The starting design was a nanobody against a bacterial GIY-YIG nuclease family protein. Nothing was measured in a lab: the structures were predicted, and each effect was judged from the computed interface.

Target sequence: MSYHTYILKSESHGTYYYGCSEDVEERLKQHNAGRVRYTKGRRPWKLHHVEEFETRSEARKRESFFKSIDGYTFLKSAGII

Starting nanobody: QVQLVETGGGLVQPGGSLRLSCTASGYSFSKYSMNWVRQAPGKGLEWLSGITSNGKLQYYVDSVKGRFTISRDNAKNTLYLQMNSLQPDDTAVYFCARHDSRDPSGPFAYWGQGTQVTVSS

Co-folded model of the target and the binder:
């Protein structure tokens, strides 16, 4: 079973949201249906980037990394954001 | 151990098409998502597209969406990038890349040597 760290991009605002999930397609549908308080105000969202891990712990660590200053630097230098 | 080898680059005219391949060895290809990244002359890296390990999800940077299609054949350990409607701004070295799942706080750890794509009239 794969665990995913994902980046969404707001089509209306150009901002990014970071999360993790076992089912990114279903999670994206939840974001766009307004079922996630944190993201409903900047809908619609598109799937921008995904990474896969064997464990939830790894995916959560990657998510935390993306939210950090070092993660931002990496994402910018790799052209992901 | 991990080796990624890109092929399929070349010289094409504007509006043309190319199909890039990335052959993987030294790891279980079907367990990892894969990415295409490019670097234009004198510019930084630009991530273009990614695909999940089972191929179910594909995602793209806005500038190539609708023109580029990522795919994979896990039986052949091969990643593909079909590039249509190529323009001079697509001129770059194209790399396939994979992150190291054992270091979730790091950059992409594994890269190929790249293949040159040149779009000019």
């Amino acid at each position: 079973m794969s665990y995913h760290t994902y980046i969404l991009k707001s089509e209306s605002h150009g901002t990014y949201y970071y999360g993790c999930s076992e089912d990114v397609e279903e999670r994206l549908k939840q974001h766009n249906a307004g079922r996630v308080r944190y993201t409903k105000g900047r809908r619609p969202w598109k799937l921008h980037h995904v990474e896969e891990f064997e464990t939830r712990s790894e995916a959560r660590k990657r998510e935390s990394f993306f939210k950090s200053i070092d993660g931002y630097t990496f994402l910018k230098s790799a052209g992901i954001i | 151990q991990v080796q990624l080898v890109e092929t399929g680059g070349g010289l094409v005219q504007p509006g043309g098409s190319l199909r890039l391949s990335c052959t993987a060895s030294g790891y279980s290809f079907s367990k990892y998502s894969m990415n295409w990244v490019r670097q234009a002359p004198g510019k930084g890296l630009e991530w273009l597209s990614g695909i999940t390990s089972n191929g179910k999800l594909q995602y793209y940077v806005d500038s190539v969406k609708g023109r580029f299609t990522i795919s994979r054949d896990n039986a052949k350990n091969t990643l593909y990038l079909q590039m249509n409607s190529l323009q001079p701004d697509d001129t770059a070295v194209y790399f396939c890349a994979r992150h190291d799942s054992r270091d979730p706080s790091g950059p992409f750890a594994y890269w190929g040597q790249g293949t040159q794509v040149t779009v000019s009239s």

Residues are numbered sequentially along each chain, not by an antibody scheme. The nanobody's CDR2 lay along a target strand, with Y59 hydrogen bonded to the backbone of target V50, and T52 and S53 meeting target E52. CDR3 reached from target E51 and F53 to the helical residues R62, F65 and F74. In the framework, L45 and W47 sat by target A78, and D62 formed salt bridges with target K9 and K46. Each step was made on the baseline, the best design up to that point.

The first substitution, S33R in CDR1, was predicted to be strongly deleterious. Serine had only grazed target V50, E51 and E52, and with arginine the nanobody could not be placed reliably. Despite the nearby acidic residues, there may have been too little room for so long a side chain.

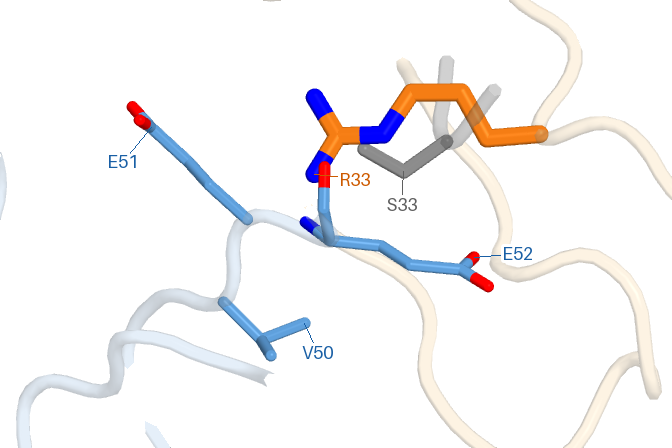
S33R beside target V50, E51 and E52, with the old side chain in gray, the new one in orange and target residues in blue. Here and below, any dashes link polar atoms that lie close in one sampled model; only those that persist from model to model count as bonds in the text.

T52N/G106D was expected to hurt badly. T52 had rested against target E52 and the G106 backbone had bonded to target R62, but the variant had no dependable binding arrangement. Either substitution could have been responsible.

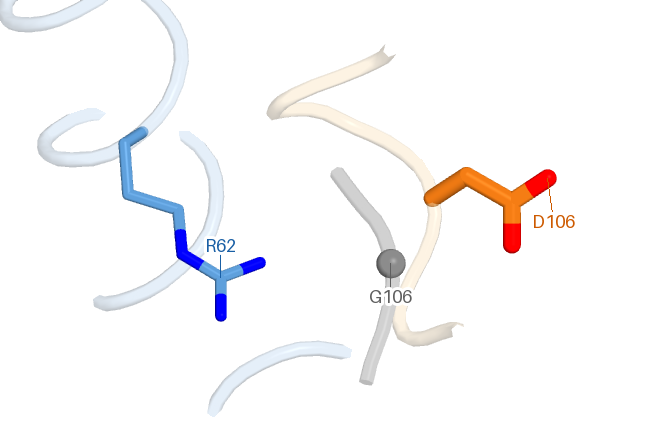
G106D with target R62.

With Y59K/S101D, the nanobody was predicted to bind far worse. Y59 had covered target H48, H49 and V50, and S101 had touched target F53. Losing the aromatic ring or placing a charge beside phenylalanine might each be costly, but no trustworthy complex emerged to inspect.

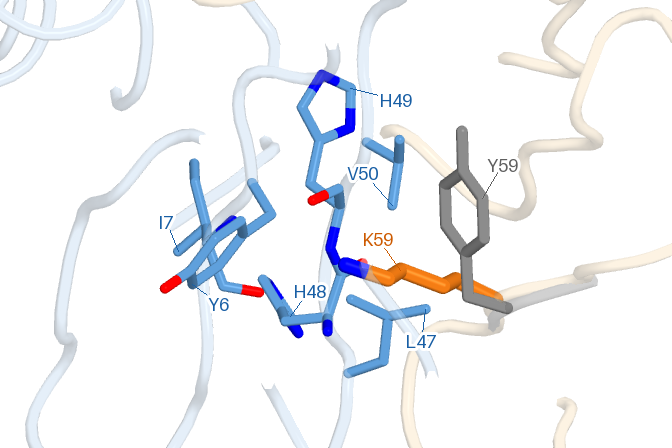
Y59K laid onto the earlier design's pose, near target L47, H48, H49 and V50.

F108L, in CDR3, was expected to reduce affinity. Phenylalanine had leaned on target I80, whereas leucine merely brushed target F74. The smaller side chain probably left this hydrophobic patch underfilled.

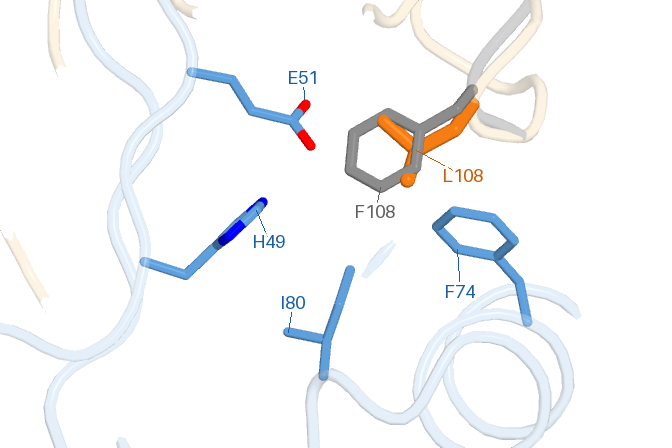
F108L among target H49, E51, F74 and I80.

The next step, T52H/S105I, was predicted to be deleterious. Histidine kept the contact with target E52 and added H4 and V50, while isoleucine stayed against target F65. However, binder Y59 lost its packing against target H48 and H49 and its bond to the V50 backbone, which may have outweighed the gains.

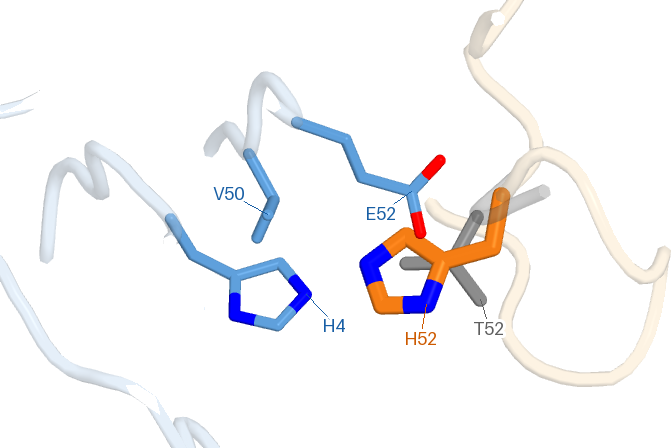
T52H with target H4, V50 and E52.

S105T was expected to help, and it became the baseline. Serine and threonine both lay against target F65, so no new partner explained the improvement. Threonine's extra methyl group may have fitted the aromatic ring more snugly.

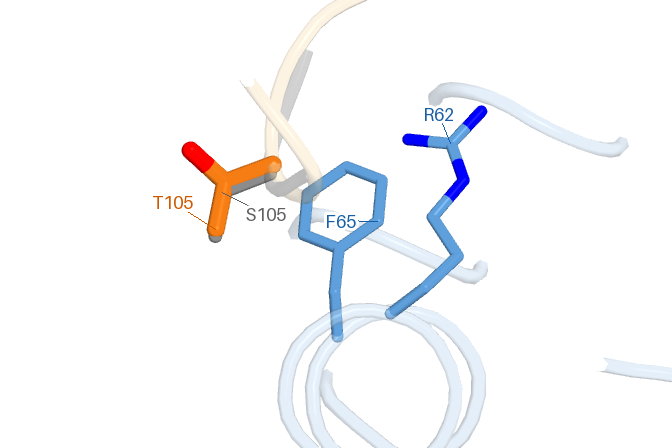
S105T beside target R62 and F65.

Adding R102E in CDR3 gave a design predicted to bind worse. Arginine had been in faint contact with target E58, and glutamate found no stable partner, plausibly because like charges repel. The backbone bond from binder S33 to target E52 also disappeared, as did the packing of S101 against target F53.

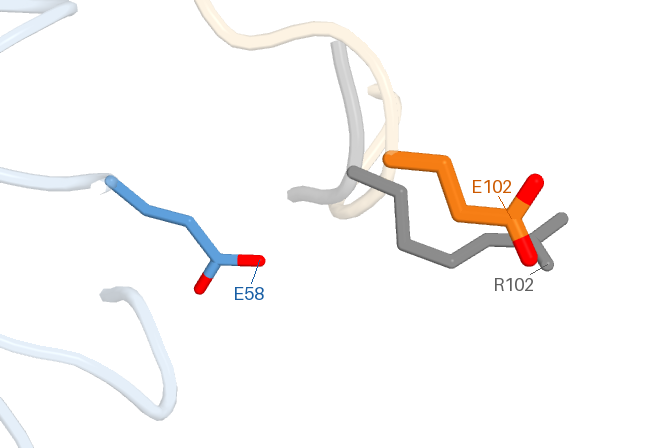
R102E with target E58.

For L57R in CDR2, a large reduction in affinity was expected. Leucine had nestled against target V24, E25 and L47, while arginine formed a salt bridge with target D23 in a shifted pose. Binder L45 gained a backbone bond to target A78, but W47 lost its own, along with its contact to target I80, and T52 left target E52. The new ion pair apparently did not repay the rearrangement.

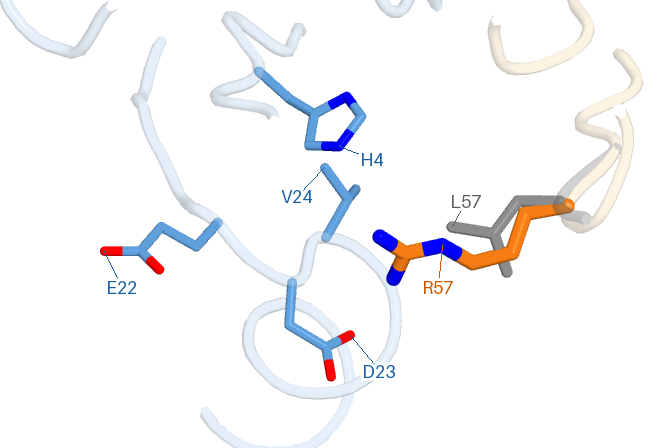
L57R near target H4, E22, D23 and V24, with the old binder laid onto the new pose.

Y59P was expected to hurt. Tyrosine had spanned target L47 through V50 and bonded to the strand's backbone, whereas proline, which cannot donate a hydrogen bond, touched target V50 and E52. The nanobody moved, bringing its Q58 onto target E51 and E52 but breaking contacts made by its S33, W47 and T52. This suggested that tyrosine helped set the alignment along the strand.

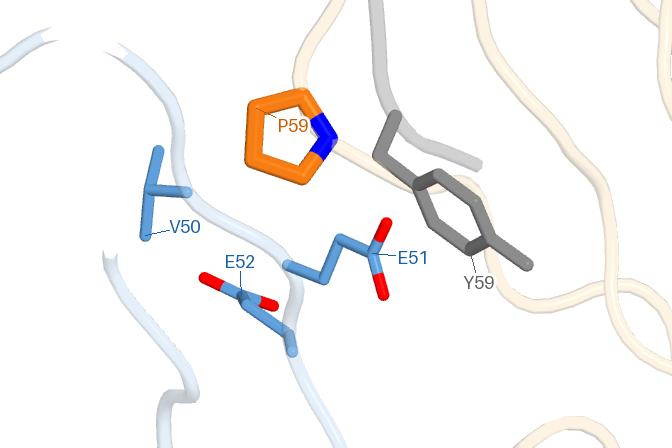
Y59P near target V50, E51 and E52, with the old binder laid onto the new pose.

The CDR3 pair S101N/P107G was predicted to be strongly beneficial and joined S105T in the baseline. Where serine had rested on target F53, asparagine hydrogen bonded to the backbone of target E52. Glycine gave up most of proline's contact with target F74, and the binder S33 backbone lost its bond to target E52. The gain could have come from the amide's new bond, a more flexible loop, or both.

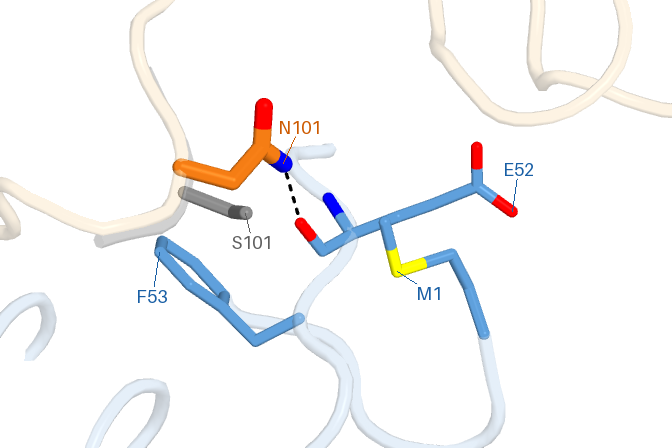
S101N with target M1, E52 and F53.

S33K/T105I was predicted to bind much worse. In the baseline, S33 had hydrogen bonded to target E52 and T105 had lain on target F65; the variant could not be positioned with any certainty. The resemblance to S33R pointed toward the long basic side chain, though the isoleucine could not be ruled out.

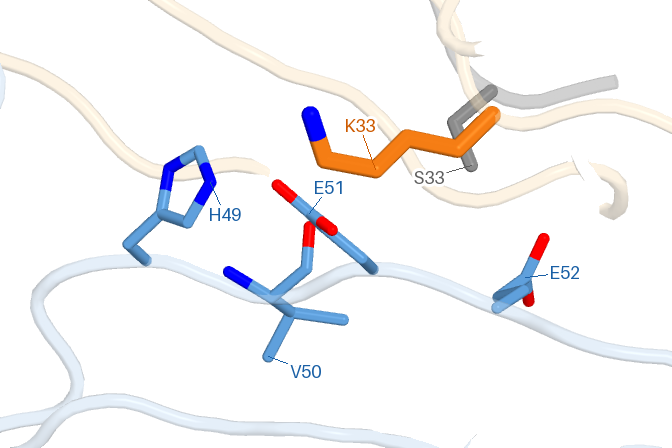
S33K beside target H49, V50, E51 and E52.

T52I was predicted to be roughly neutral and was not kept. Isoleucine preserved the contact with target E52 and reached V50, while binder L57 picked up target L47. Extra contacts alone were therefore no assurance of a better prediction.

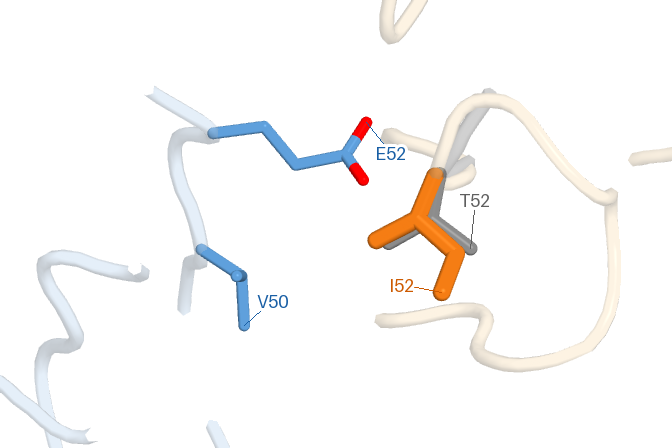
T52I with target V50 and E52.

G106A was expected to reduce affinity. The backbone hydrogen bond to target R62 survived, so the contacts did not explain the result. Glycine may have allowed a loop shape less accessible to other residues.

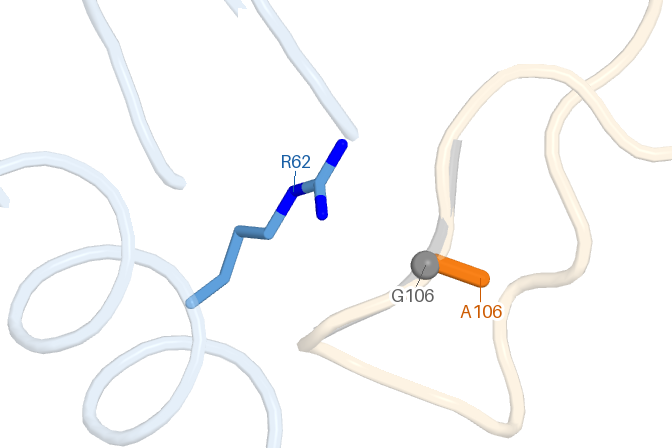
G106A beside target R62.

In CDR2, S53T was expected to hurt considerably. Serine had bonded to target E52 through both backbone and side chain. Threonine kept the backbone bond, but its side chain only pressed against the glutamate, and binder L45 lost contact with target A78. The added methyl may have turned the hydroxyl away from its partner.

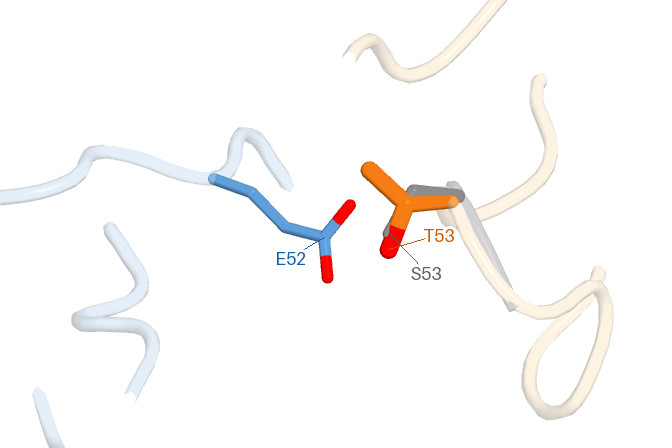
S53T with target E52.

At the same position, S53L was predicted to be highly deleterious. Leucine likewise kept the backbone bond to target E52 and replaced the side-chain bond with packing. Binder N101 lost its bond to that residue's backbone, although binder S33 and L57 gained contacts. Together, the two substitutions suggested that this site needed a small, precisely oriented hydroxyl.

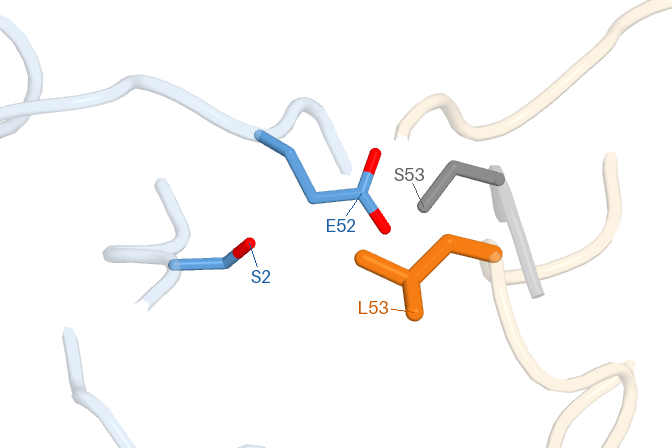
S53L near target S2 and E52.

H99I, in CDR3, was expected to enhance affinity and was carried forward. Histidine had touched and hydrogen bonded to target E51; isoleucine gave up the bond but lay against both E51 and F53. Binder F108 also reached target F74, and L57 reached target L47. Nonpolar packing seemed to be worth more here than the polar interaction it replaced.

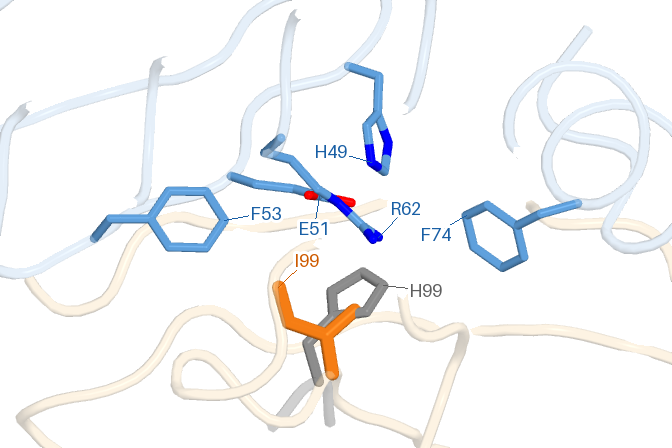
H99I among target H49, E51, F53, R62 and F74.

With N101L, the design was predicted to bind far worse. Asparagine had contacted target M1 and F53 while bonding to the E52 backbone, and leucine offered only packing against target F53 and E58. Binder L57 gained target V24, but S33 lost its bond to target E52, L45 left target A78, and I99 left target F53. The amide had probably helped hold the surrounding interface in place.

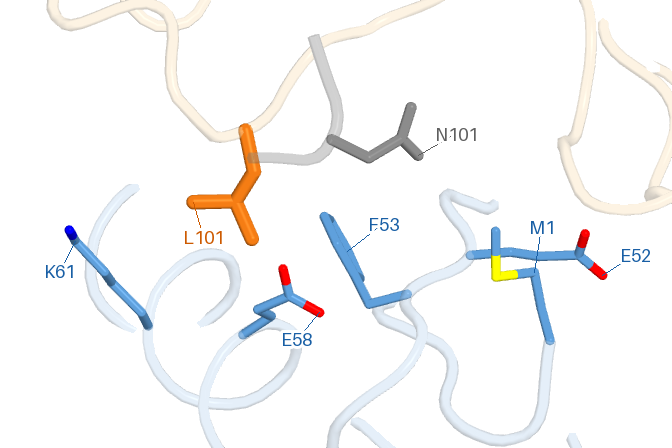
N101L with target M1, E52, F53, E58 and K61.

The best design overall carried H99I/S101N/S105T/P107G. It had a confidently modelled interface and was predicted to bind far better than the start.

Final nanobody: QVQLVETGGGLVQPGGSLRLSCTASGYSFSKYSMNWVRQAPGKGLEWLSGITSNGKLQYYVDSVKGRFTISRDNAKNTLYLQMNSLQPDDTAVYFCARIDNRDPTGGFAYWGQGTQVTVSS

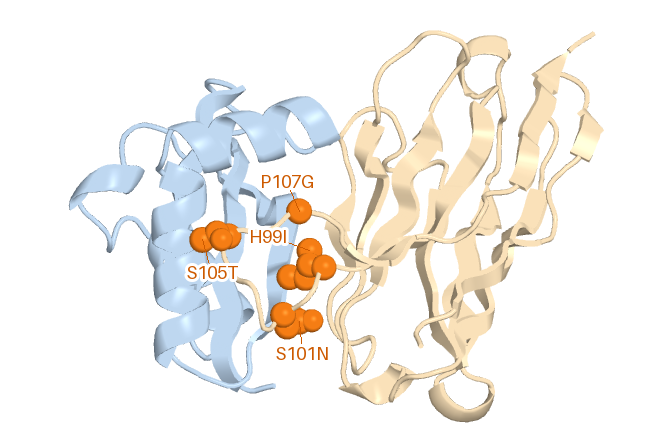
The final complex, with the target in pale blue, the binder in pale orange and side chains that differ from the start as orange spheres.

The predictions favored a binder that grips the target's strand with well-placed hydrogen bonds: serines at 33 and 53 for target E52, asparagine at 101 for that residue's backbone, and tyrosine at 59 for the backbone of target V50. Around these they favored fitted packing, with leucine at 57, isoleucine at 99 against target F53, threonine at 105 against target F65, and phenylalanine at 108 against target F74 and I80. Position 52 accepted threonine or isoleucine. Glycine was preferred at 106, while glycine at 107 was supported only together with N101. Binder R102 paired with target E58, and framework L45, W47 and D62 contributed contacts but were never varied. The changes to avoid were long basic side chains at 33 or 57, added bulk at 53 or 106, proline at 59, leucine at 101 or 108, and charge reversal at 102.